# Editing an antibody Fv against a Flavobacteriales DUF493 protein

The starting design was an antibody Fv, modelled against a DUF493 domain-containing protein from Flavobacteriales. All structures and binding effects here are inferred by computation, and none was observed experimentally.

Target sequence: MEEFEGLKVQLEQTDFPQVYFFKFIVPNKNDNVARVSALYSSDTQVQMKPSSSGKFISMSAKQVMLSADEIISIYKKASAIEGIISL

Starting design: VH: EVKLEESGGGLVQPGGSMKLSCAASGFSFSFHLMDWVRQSPEKGLEWVAEITDKADNYAIHYAESVKGRFTVSRDDSKSSVYLQMNSLRAEDTGIYYCSGAEYFYWGQGTLVTVSA VL: QVVLTQSPGIMSASPGEKVTITCSASSSTNYIYWFQQKPGTSPKLWIYSNDDRTSGVPARFRGSGSGTSYSLTISRMEAEDAATYYCQQLYNNIWTFGGGTKLEIK

Predicted complex (target, then binder):
Amino acid sequence: MEEFEGLKVQLEQTDFPQVYFFKFIVPNKNDNVARVSALYSSDTQVQMKPSSSGKFISMSAKQVMLSADEIISIYKKASAIEGIISL
Amino acid sequence: EVKLEESGGGLVQPGGSMKLSCAASGFSFSFHLMDWVRQSPEKGLEWVAEITDKADNYAIHYAESVKGRFTVSRDDSKSSVYLQMNSLRAEDTGIYYCSGAEYFYWGQGTLVTVSA
Amino acid sequence: QVVLTQSPGIMSASPGEKVTITCSASSSTNYIYWFQQKPGTSPKLWIYSNDDRTSGVPARFRGSGSGTSYSLTISRMEAEDAATYYCQQLYNNIWTFGGGTKLEIK
Repeated sequence: MEEFEGLKVQLEQTDFPQVYFFKFIVPNKNDNVARVSALYSSDTQVQMKPSSSGKFISMSAKQVMLSADEIISIYKKASAIEGIISL
Repeated sequence: EVKLEESGGGLVQPGGSMKLSCAASGFSFSFHLMDWVRQSPEKGLEWVAEITDKADNYAIHYAESVKGRFTVSRDDSKSSVYLQMNSLRAEDTGIYYCSGAEYFYWGQGTLVTVSA
Repeated sequence: QVVLTQSPGIMSASPGEKVTITCSASSSTNYIYWFQQKPGTSPKLWIYSNDDRTSGVPARFRGSGSGTSYSLTISRMEAEDAATYYCQQLYNNIWTFGGGTKLEIK
């Protein structure tokens, strides 16, 4: 998967472990909230905010990440969610 | 990776018609609503029209200034959204942007000039 | 429909200055979006739902406010922040934009 190569290069220029701030936008369907929440460890607090139209949900989380590959793994798993926007 | 590309702009006389197209790639087009936004020096940014996705029954909304003259449509099989503009007026002059997913994605715009 | 009034229309700031741009709504609204636009480019969604930064937006940008009064703040102005900023809201399926604030670097 070459689509994350640029992000990986940028992340490898930073120090680890680090607190990484994930933001995803998903279509407002029950499955999607659960699927995004499952990307994180059980201790991670997930903040949710509906869009102005109510048709999308913004989902934010901060999590301590040990490597660039761990961050990339979350983005790869998130990309399987139809209609997701990764911020 | 995400690309929205508008086309179809140009010079048109008042009272004339024009159809704009926007081709999308790099995201799940059929799951997202699409908007047309225009910009002129006099009015700044002005929302024009919105068409939602299939799950929302393709609901359509228009700005009052264009209602009855403009028609928005989409073709999910072509990942494209369209704006049919009729009865054009000088005040419709501007750059027309295609925007998607509640404004997370924008095209580069196409210029529409309505002038005698 | 809801009218958004931005203030000031134009302003200048030196590097390192705190900048505040306001957006007043004619009636209460739930969420304000903020857009940044540089000459010759498309607008970019900068702040989502009052206070969420989109990807790549520096932490020095913060949105705040509620009801009829909203602000976009830059804690320390940088040269790259010179742009026009627009606020936007949705009410009864009608989107409206503010008139814009042009922010210039001194």

Binder residues are labelled HC (heavy chain) or LC (light chain), and unlabelled residues belong to the target. Numbering is sequential along each chain rather than following an antibody scheme.

The Fv sat across several target strands and their adjoining loops. HC His32, HC Phe104, HC Tyr105 and LC Tyr48 covered a hydrophobic patch formed by the target's Ile25, Phe56, Ile85 and Leu87. HC Glu102 hydrogen-bonded to Ser51 and Ser53, while LC Tyr33, LC Leu90 and LC Trp95 gathered around the same serine loop. LC Asp51 and LC Asp52 formed salt bridges with Lys49, and HC Asp56 formed one with Lys55.

## Design 1: HC Ala55→Ser + LC Ser49→Gly

This variant probably bound the target better than the starting design, according to the prediction. HC position 55 made no stable contact with either side chain. LC Gly49 kept the serine's backbone hydrogen bond to the target's Lys49 but no longer packed against it, and HC Phe104 lost contact with Ile85. Lost contacts do not explain a gain, though glycine may let the backbone settle more comfortably. Both edits were carried forward.

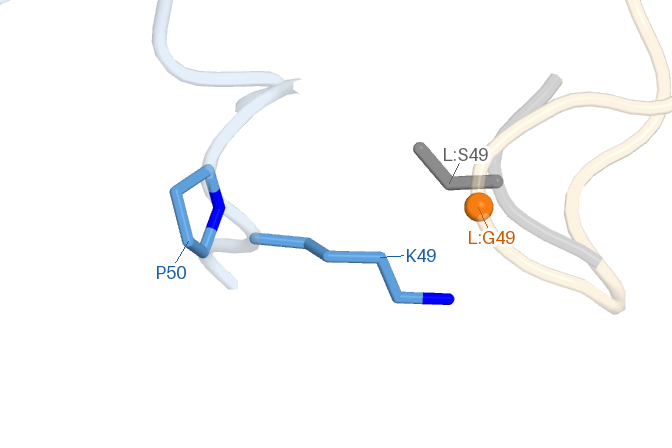
LC Ser49→Gly beside target Lys49 and Pro50, with the old side chain in gray, the new in orange and target residues in blue. In every panel, a dashed line is a polar contact in that particular model; the text follows the consensus of the predictions, so the two can differ.

## Design 2: HC Leu33→Pro

Next to the best design so far, this variant was predicted to bind about equally well. Proline rested against the target's Phe56 as leucine had, so either nonpolar side chain seemed to serve. Elsewhere, packing gained at Ile85 and Pro50 came with lost packing at Ser58 and lost hydrogen bonds to the serine loop. The edit was not kept.

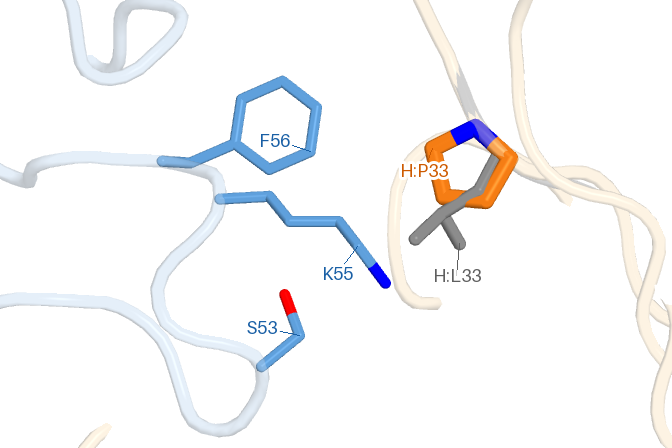
HC Leu33→Pro with target Ser53, Lys55 and Phe56.

## Design 3: HC Tyr105→Phe + LC Asp52→Tyr

Once these edits were made, the modelled interaction was undermined. HC Phe105 still lay against the target's Ile85, but LC Tyr52 replaced a salt bridge to Lys49 with simple packing. Contacts from HC His32 to Gly83 and from LC Tyr48 to Ile25 also disappeared. The missing charge pair is a plausible cause, although neither edit was tested alone. Both were dropped.

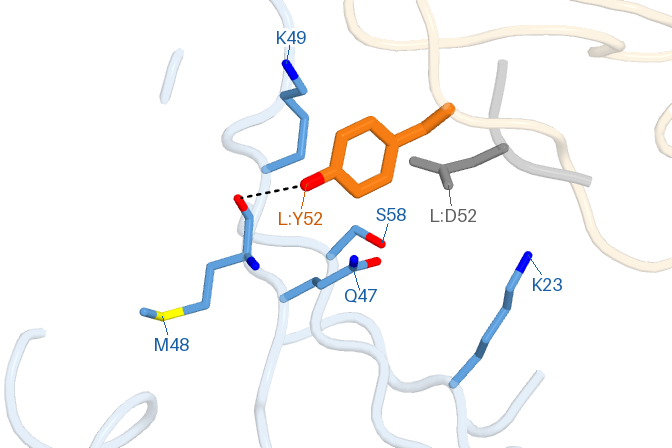
LC Asp52→Tyr with target Lys49 and nearby Lys23, Gln47, Met48 and Ser58.

## Design 4: HC Leu33→Val + LC Asp52→Ser + LC Leu90→Phe + LC Trp95→Tyr

In silico, affinity declined sharply relative to the best design so far. The variant could not be placed reliably on the target, so its contacts are unknown. The original residues had engaged the target's Phe56 (HC Leu33), Lys49 (LC Asp52) and serine loop (LC Leu90 and LC Trp95). Disturbing three sites together may have been too much, and all four edits were discarded.

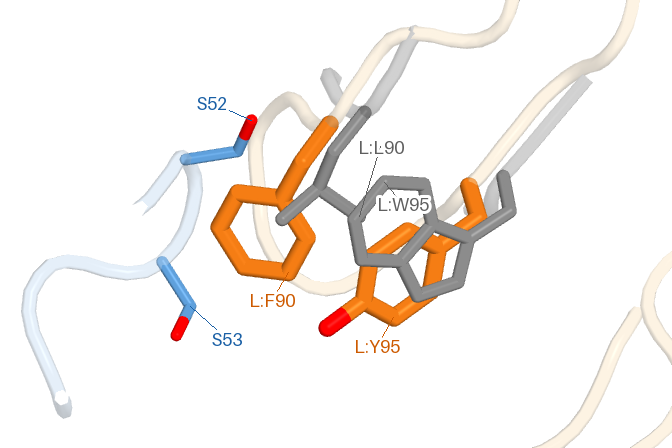
LC Leu90→Phe + LC Trp95→Tyr with target Ser52 and Ser53.

## Design 5: HC Ser28→Asp + HC Ala101→Gly

The prediction was that this variant probably bound better than the best design so far. HC Ser28 had only grazed the target's Gly83, whereas aspartate packed against Glu82 and Gly83 and hydrogen-bonded to the Gly83 backbone. A carboxylate is a good acceptor for an exposed backbone NH, which may explain its fit even beside a glutamate.

HC position 101 remained at the fringe of Ile85. Nearby, HC Phe104 regained its Ile85 contact and HC Glu102 added a bond to the Ser52 backbone, while LC Tyr48 let go of Ser58. The edits share the credit, and both were kept.

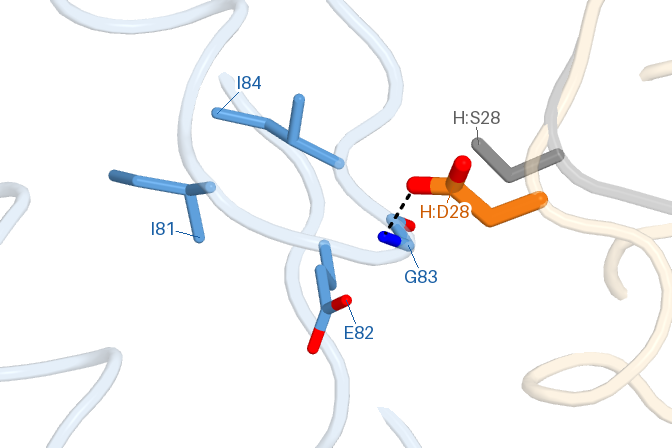
HC Ser28→Asp beside the target loop from Ile81 to Ile84, including Glu82 and Gly83.

## Design 6: HC Asp53→Pro

Compared with the best design so far, this variant was expected to bind worse. Neither residue held a lasting contact with the target, so the interface offers no explanation. Proline may have constrained CDR-H2 unfavorably in this particular sequence. Aspartate stayed.

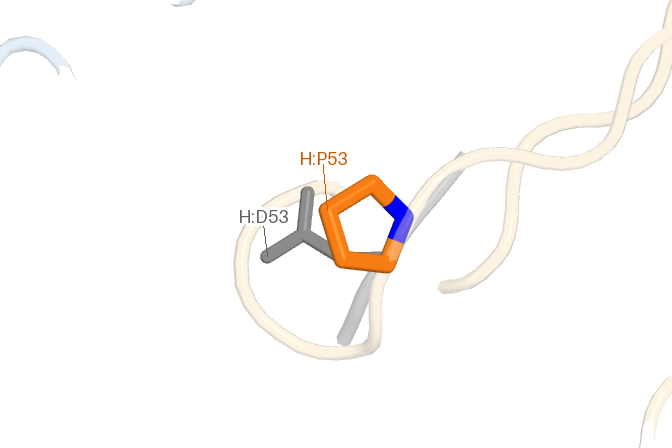
HC Asp53→Pro, with no target residue close enough to draw.

## Design 7: LC Arg53→Trp

With this edit, the predicted interaction was severely weakened. The backbone hydrogen bond to the target's Lys23 survived. Elsewhere, LC Tyr48 traded Leu87 for Ser58, LC Tyr31 picked up Ser51, and HC Thr52 lost Lys55. These modest shifts hardly account for so large a drop, but a bulky ring may fit poorly where a flexible polar side chain had been. The edit was rejected.

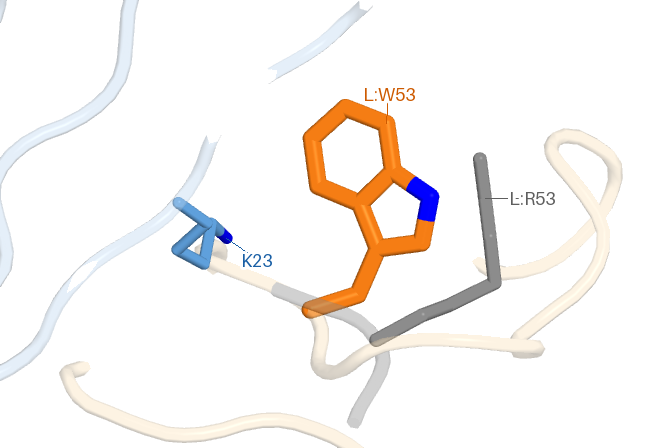
LC Arg53→Trp beside target Lys23.

## Design 8: HC Phe31→Tyr + HC Leu33→Pro + LC Arg53→Gln + LC Leu90→Tyr

Computed affinity improved over the best design so far. HC Tyr31 retained the packing against the target's Glu82 and Gly83 and added a hydrogen bond to Glu82, something phenylalanine's ring cannot offer. HC Pro33 kept the Phe56 contact but gave up leucine's contact with Lys55. LC Gln53 preserved the backbone bond to Lys23 while removing a positive charge near that lysine, and LC Tyr90 covered Ser52 and Ser53 as leucine had.

The salt bridge to Lys55 passed from HC Asp56 to HC Glu50, and LC Tyr31 gained a backbone hydrogen bond to Ser52. Proline alone had made little difference earlier, which points toward the other edits or the combination. All four were carried forward.

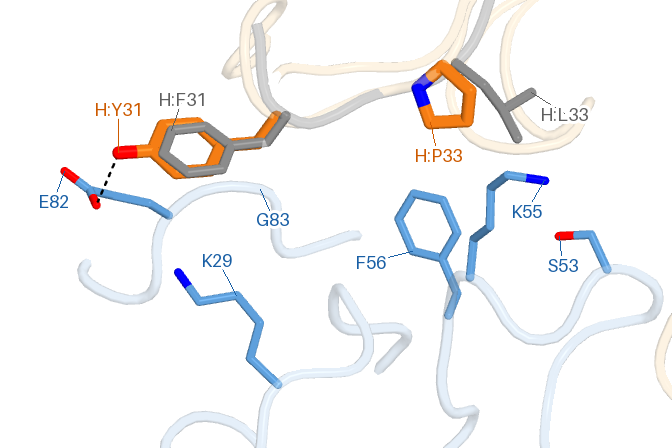
HC Phe31→Tyr + HC Leu33→Pro with target Lys29, Ser53, Lys55, Phe56, Glu82 and Gly83.

## Design 9: LC Thr29→Val + LC Asn30→Lys

This variant probably bound about as well as the best design so far, by the modelling. LC position 29 stayed off the target, and LC Lys30 gave up the asparagine's faint contact with Ser52. The salt bridge from HC Glu50 to Lys55 and the bond from LC Tyr31 to Ser52 both vanished, suggesting that neither was essential. The edits were not kept.

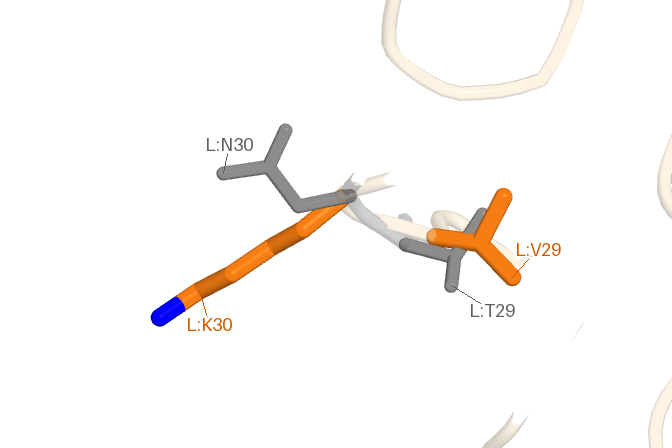
LC Thr29→Val + LC Asn30→Lys, with no target residue near enough to show.

## Design 10: HC Asp53→Pro

Set beside the best design so far, which had changed since design 6, this variant was predicted to bind equally well. The position again made no stable target contact. HC Glu50 lost its salt bridge to Lys55, and HC Glu102 lost its bond to the Ser53 backbone. Proline's earlier cost may have depended on the surrounding sequence, but it helped in neither setting and was left out.

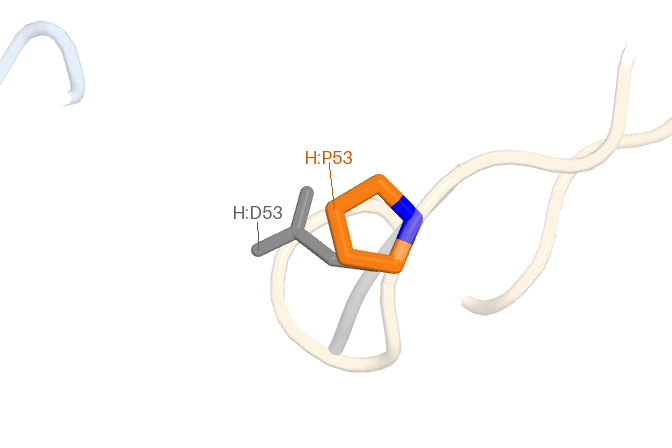
HC Asp53→Pro, with no target residue within drawing range.

## Design 11: HC Tyr31→Ile + LC Tyr31→His + LC Tyr33→Leu + LC Tyr48→Thr

After these edits, the modelled interaction was badly undermined, and no dependable binding arrangement emerged. The four tyrosines had spanned the site: HC Tyr31 at the target's Glu82 and Gly83, LC Tyr31 at Lys49, Pro50 and Ser52, LC Tyr33 at Ser52, and LC Tyr48 at Ile25, Ser58 and Leu87. Smaller side chains probably could not cover the same surface, though no single loss can be blamed. None was adopted.

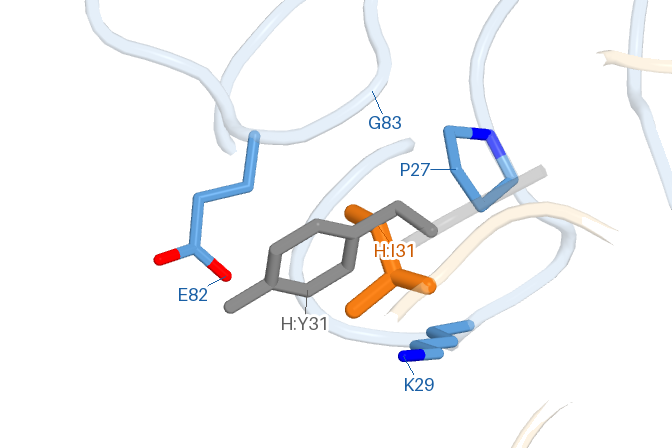
HC Tyr31→Ile with target Pro27, Lys29, Glu82 and Gly83.

## Design 12: HC Tyr31→Val + HC Asp56→Glu + HC Glu102→Phe + HC Tyr105→Asn

In silico, affinity fell far below that of the best design so far, and the variant's position on the target was uncertain. HC Glu102 had hydrogen-bonded to the target's Ser51, Ser52 and Ser53, a network that a phenylalanine side chain cannot supply. The edits also removed aromatic rings from beside Glu82 and Ile85, while HC Asp56 had only brushed Lys55. The serine network is a likely contributor among several. All four edits were dropped.

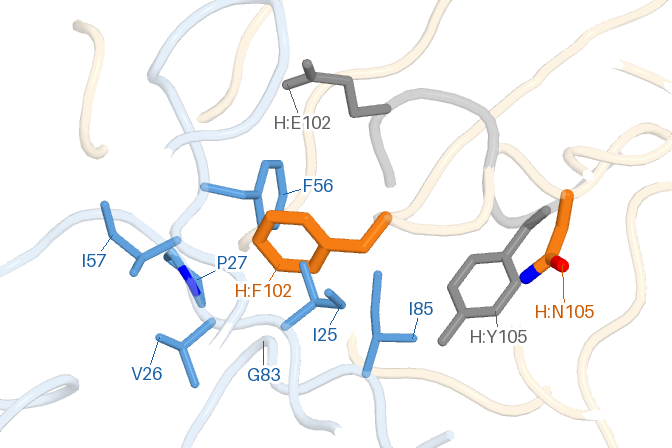
HC Glu102→Phe + HC Tyr105→Asn, laid onto the earlier design's pose, with target residues including Ile25, Phe56, Gly83 and Ile85.

## Design 13: HC Pro33→Asp

The modelling indicated that this variant probably bound worse than the best design so far. Aspartate left the target's Phe56 and instead packed against Lys55, forming a salt bridge. HC Asp56 also paired with that lysine, while HC Glu50 released it and LC Trp95 lost Ser53. The extra charge pairing apparently did not repay the loss of nonpolar contact with Phe56, which leucine and proline had both provided. Proline stayed.

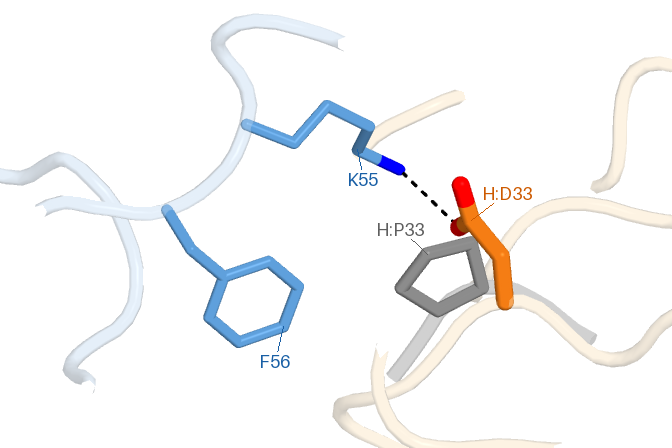
HC Pro33→Asp with target Lys55 and Phe56.

## Design 14: LC Asn30→Lys + LC Gly49→Ser

Against the best design so far, this variant was expected to bind worse. LC Lys30 again made no stable contact. LC Ser49 kept the backbone bond to the target's Lys49, restored packing against it and added a hydrogen bond to the Pro50 backbone. LC Tyr48 gained a bond to Ser58, while HC Glu102 lost one to the Ser53 backbone.

The added contacts do not explain a decline. Still, the lysine had been tolerated in design 9 and glycine had arrived with the gain in design 1, so the serine is the likelier cause. Neither edit was kept.

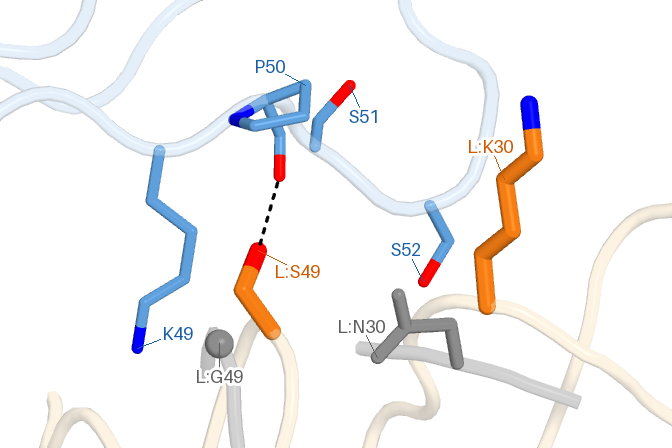
LC Gly49→Ser + LC Asn30→Lys with target Lys49, Pro50, Ser51 and Ser52.

## Design 15: LC Tyr91→Ser

Once this edit was made, the predicted interaction was strengthened. Neither side chain engaged the target steadily, so direct contacts leave the gain unexplained. The smaller residue may have helped CDR-L3 position LC Tyr90 and LC Trp95 against the serine loop. The edit was carried forward.

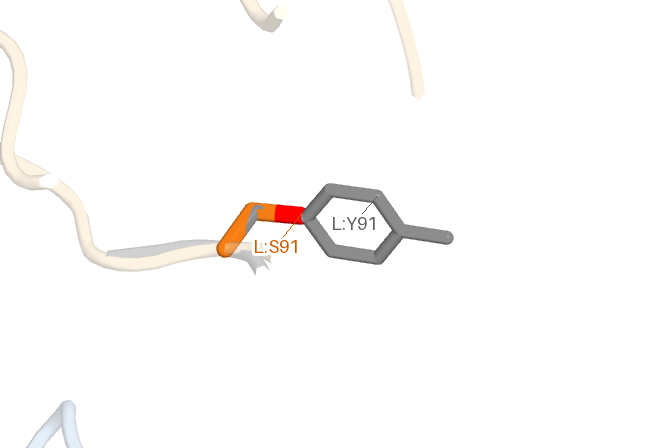
LC Tyr91→Ser, with no target residue close enough to appear.

## Design 16: LC Asp52→Asn + LC Ser55→Glu

Computed affinity declined steeply relative to the best design so far, and no trustworthy complex was obtained. Asparagine resembles aspartate in shape but lacks the charge for a salt bridge to the target's Lys49. LC Ser55 had just skimmed Leu87, a hydrophobic neighbor that may suit glutamate poorly. Either edit could have contributed, and both were discarded.

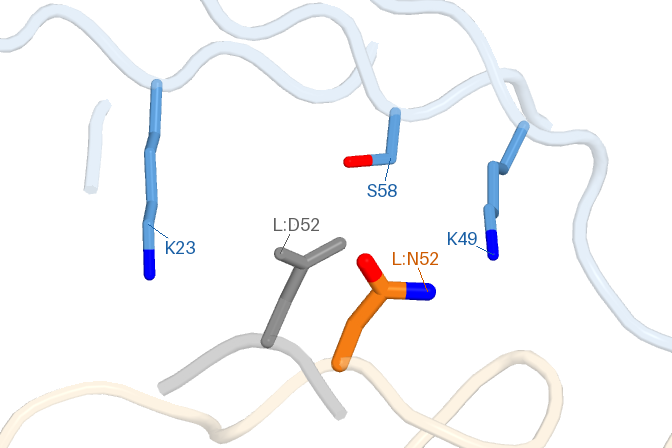
LC Asp52→Asn with target Lys23, Lys49 and Ser58.

## The best design overall

Design 15 finished on top, with a confidently modelled interface and far better predicted binding than the start. It carried HC Ser28→Asp + HC Phe31→Tyr + HC Leu33→Pro + HC Ala55→Ser + HC Ala101→Gly, together with LC Ser49→Gly + LC Arg53→Gln + LC Leu90→Tyr + LC Tyr91→Ser. Its model did not show HC Tyr31's hydrogen bond to Glu82 or any salt bridge to Lys55, so those contacts look less dependable.

Final design: VH: EVKLEESGGGLVQPGGSMKLSCAASGFDFSYHPMDWVRQSPEKGLEWVAEITDKSDNYAIHYAESVKGRFTVSRDDSKSSVYLQMNSLRAEDTGIYYCSGGEYFYWGQGTLVTVSA VL: QVVLTQSPGIMSASPGEKVTITCSASSSTNYIYWFQQKPGTSPKLWIYGNDDQTSGVPARFRGSGSGTSYSLTISRMEAEDAATYYCQQYSNNIWTFGGGTKLEIK

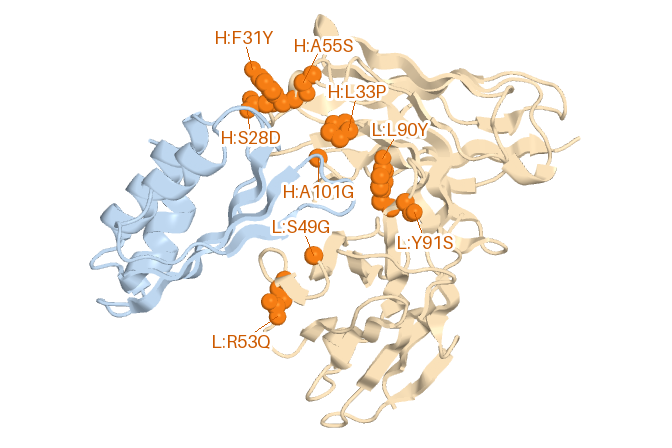
The whole final complex, with the target in pale blue, the binder in pale orange and side chains that differ from the start as orange spheres.

## What this target wants from a binder

The predictions favor aromatic cover for the target's Ile25, Phe56, Ile85 and Leu87, supplied here by HC His32, HC Phe104, HC Tyr105 and LC Tyr48, with proline or leucine at HC position 33 against Phe56. At the Ser51–Ser53 loop, they favor a hydrogen-bonding carboxylate, HC Glu102, surrounded by LC Tyr31, LC Tyr33, LC Tyr90 and LC Trp95. At Glu82 and Gly83, they favor HC Asp28 as a backbone partner and an aromatic ring at HC position 31.

Lys49 appears to want both LC Asp51 and LC Asp52, with a glycine at LC position 49 bonding through its backbone. Every variant that replaced LC Asp52 fared worse, although each carried other edits. The preferred design also had a flexible polar residue at LC position 53 and a small one at LC position 91.

The predictions argue against tryptophan at LC position 53, against giving up Phe56 packing for a salt bridge to Lys55, and against stripping several aromatic or acidic contacts at once.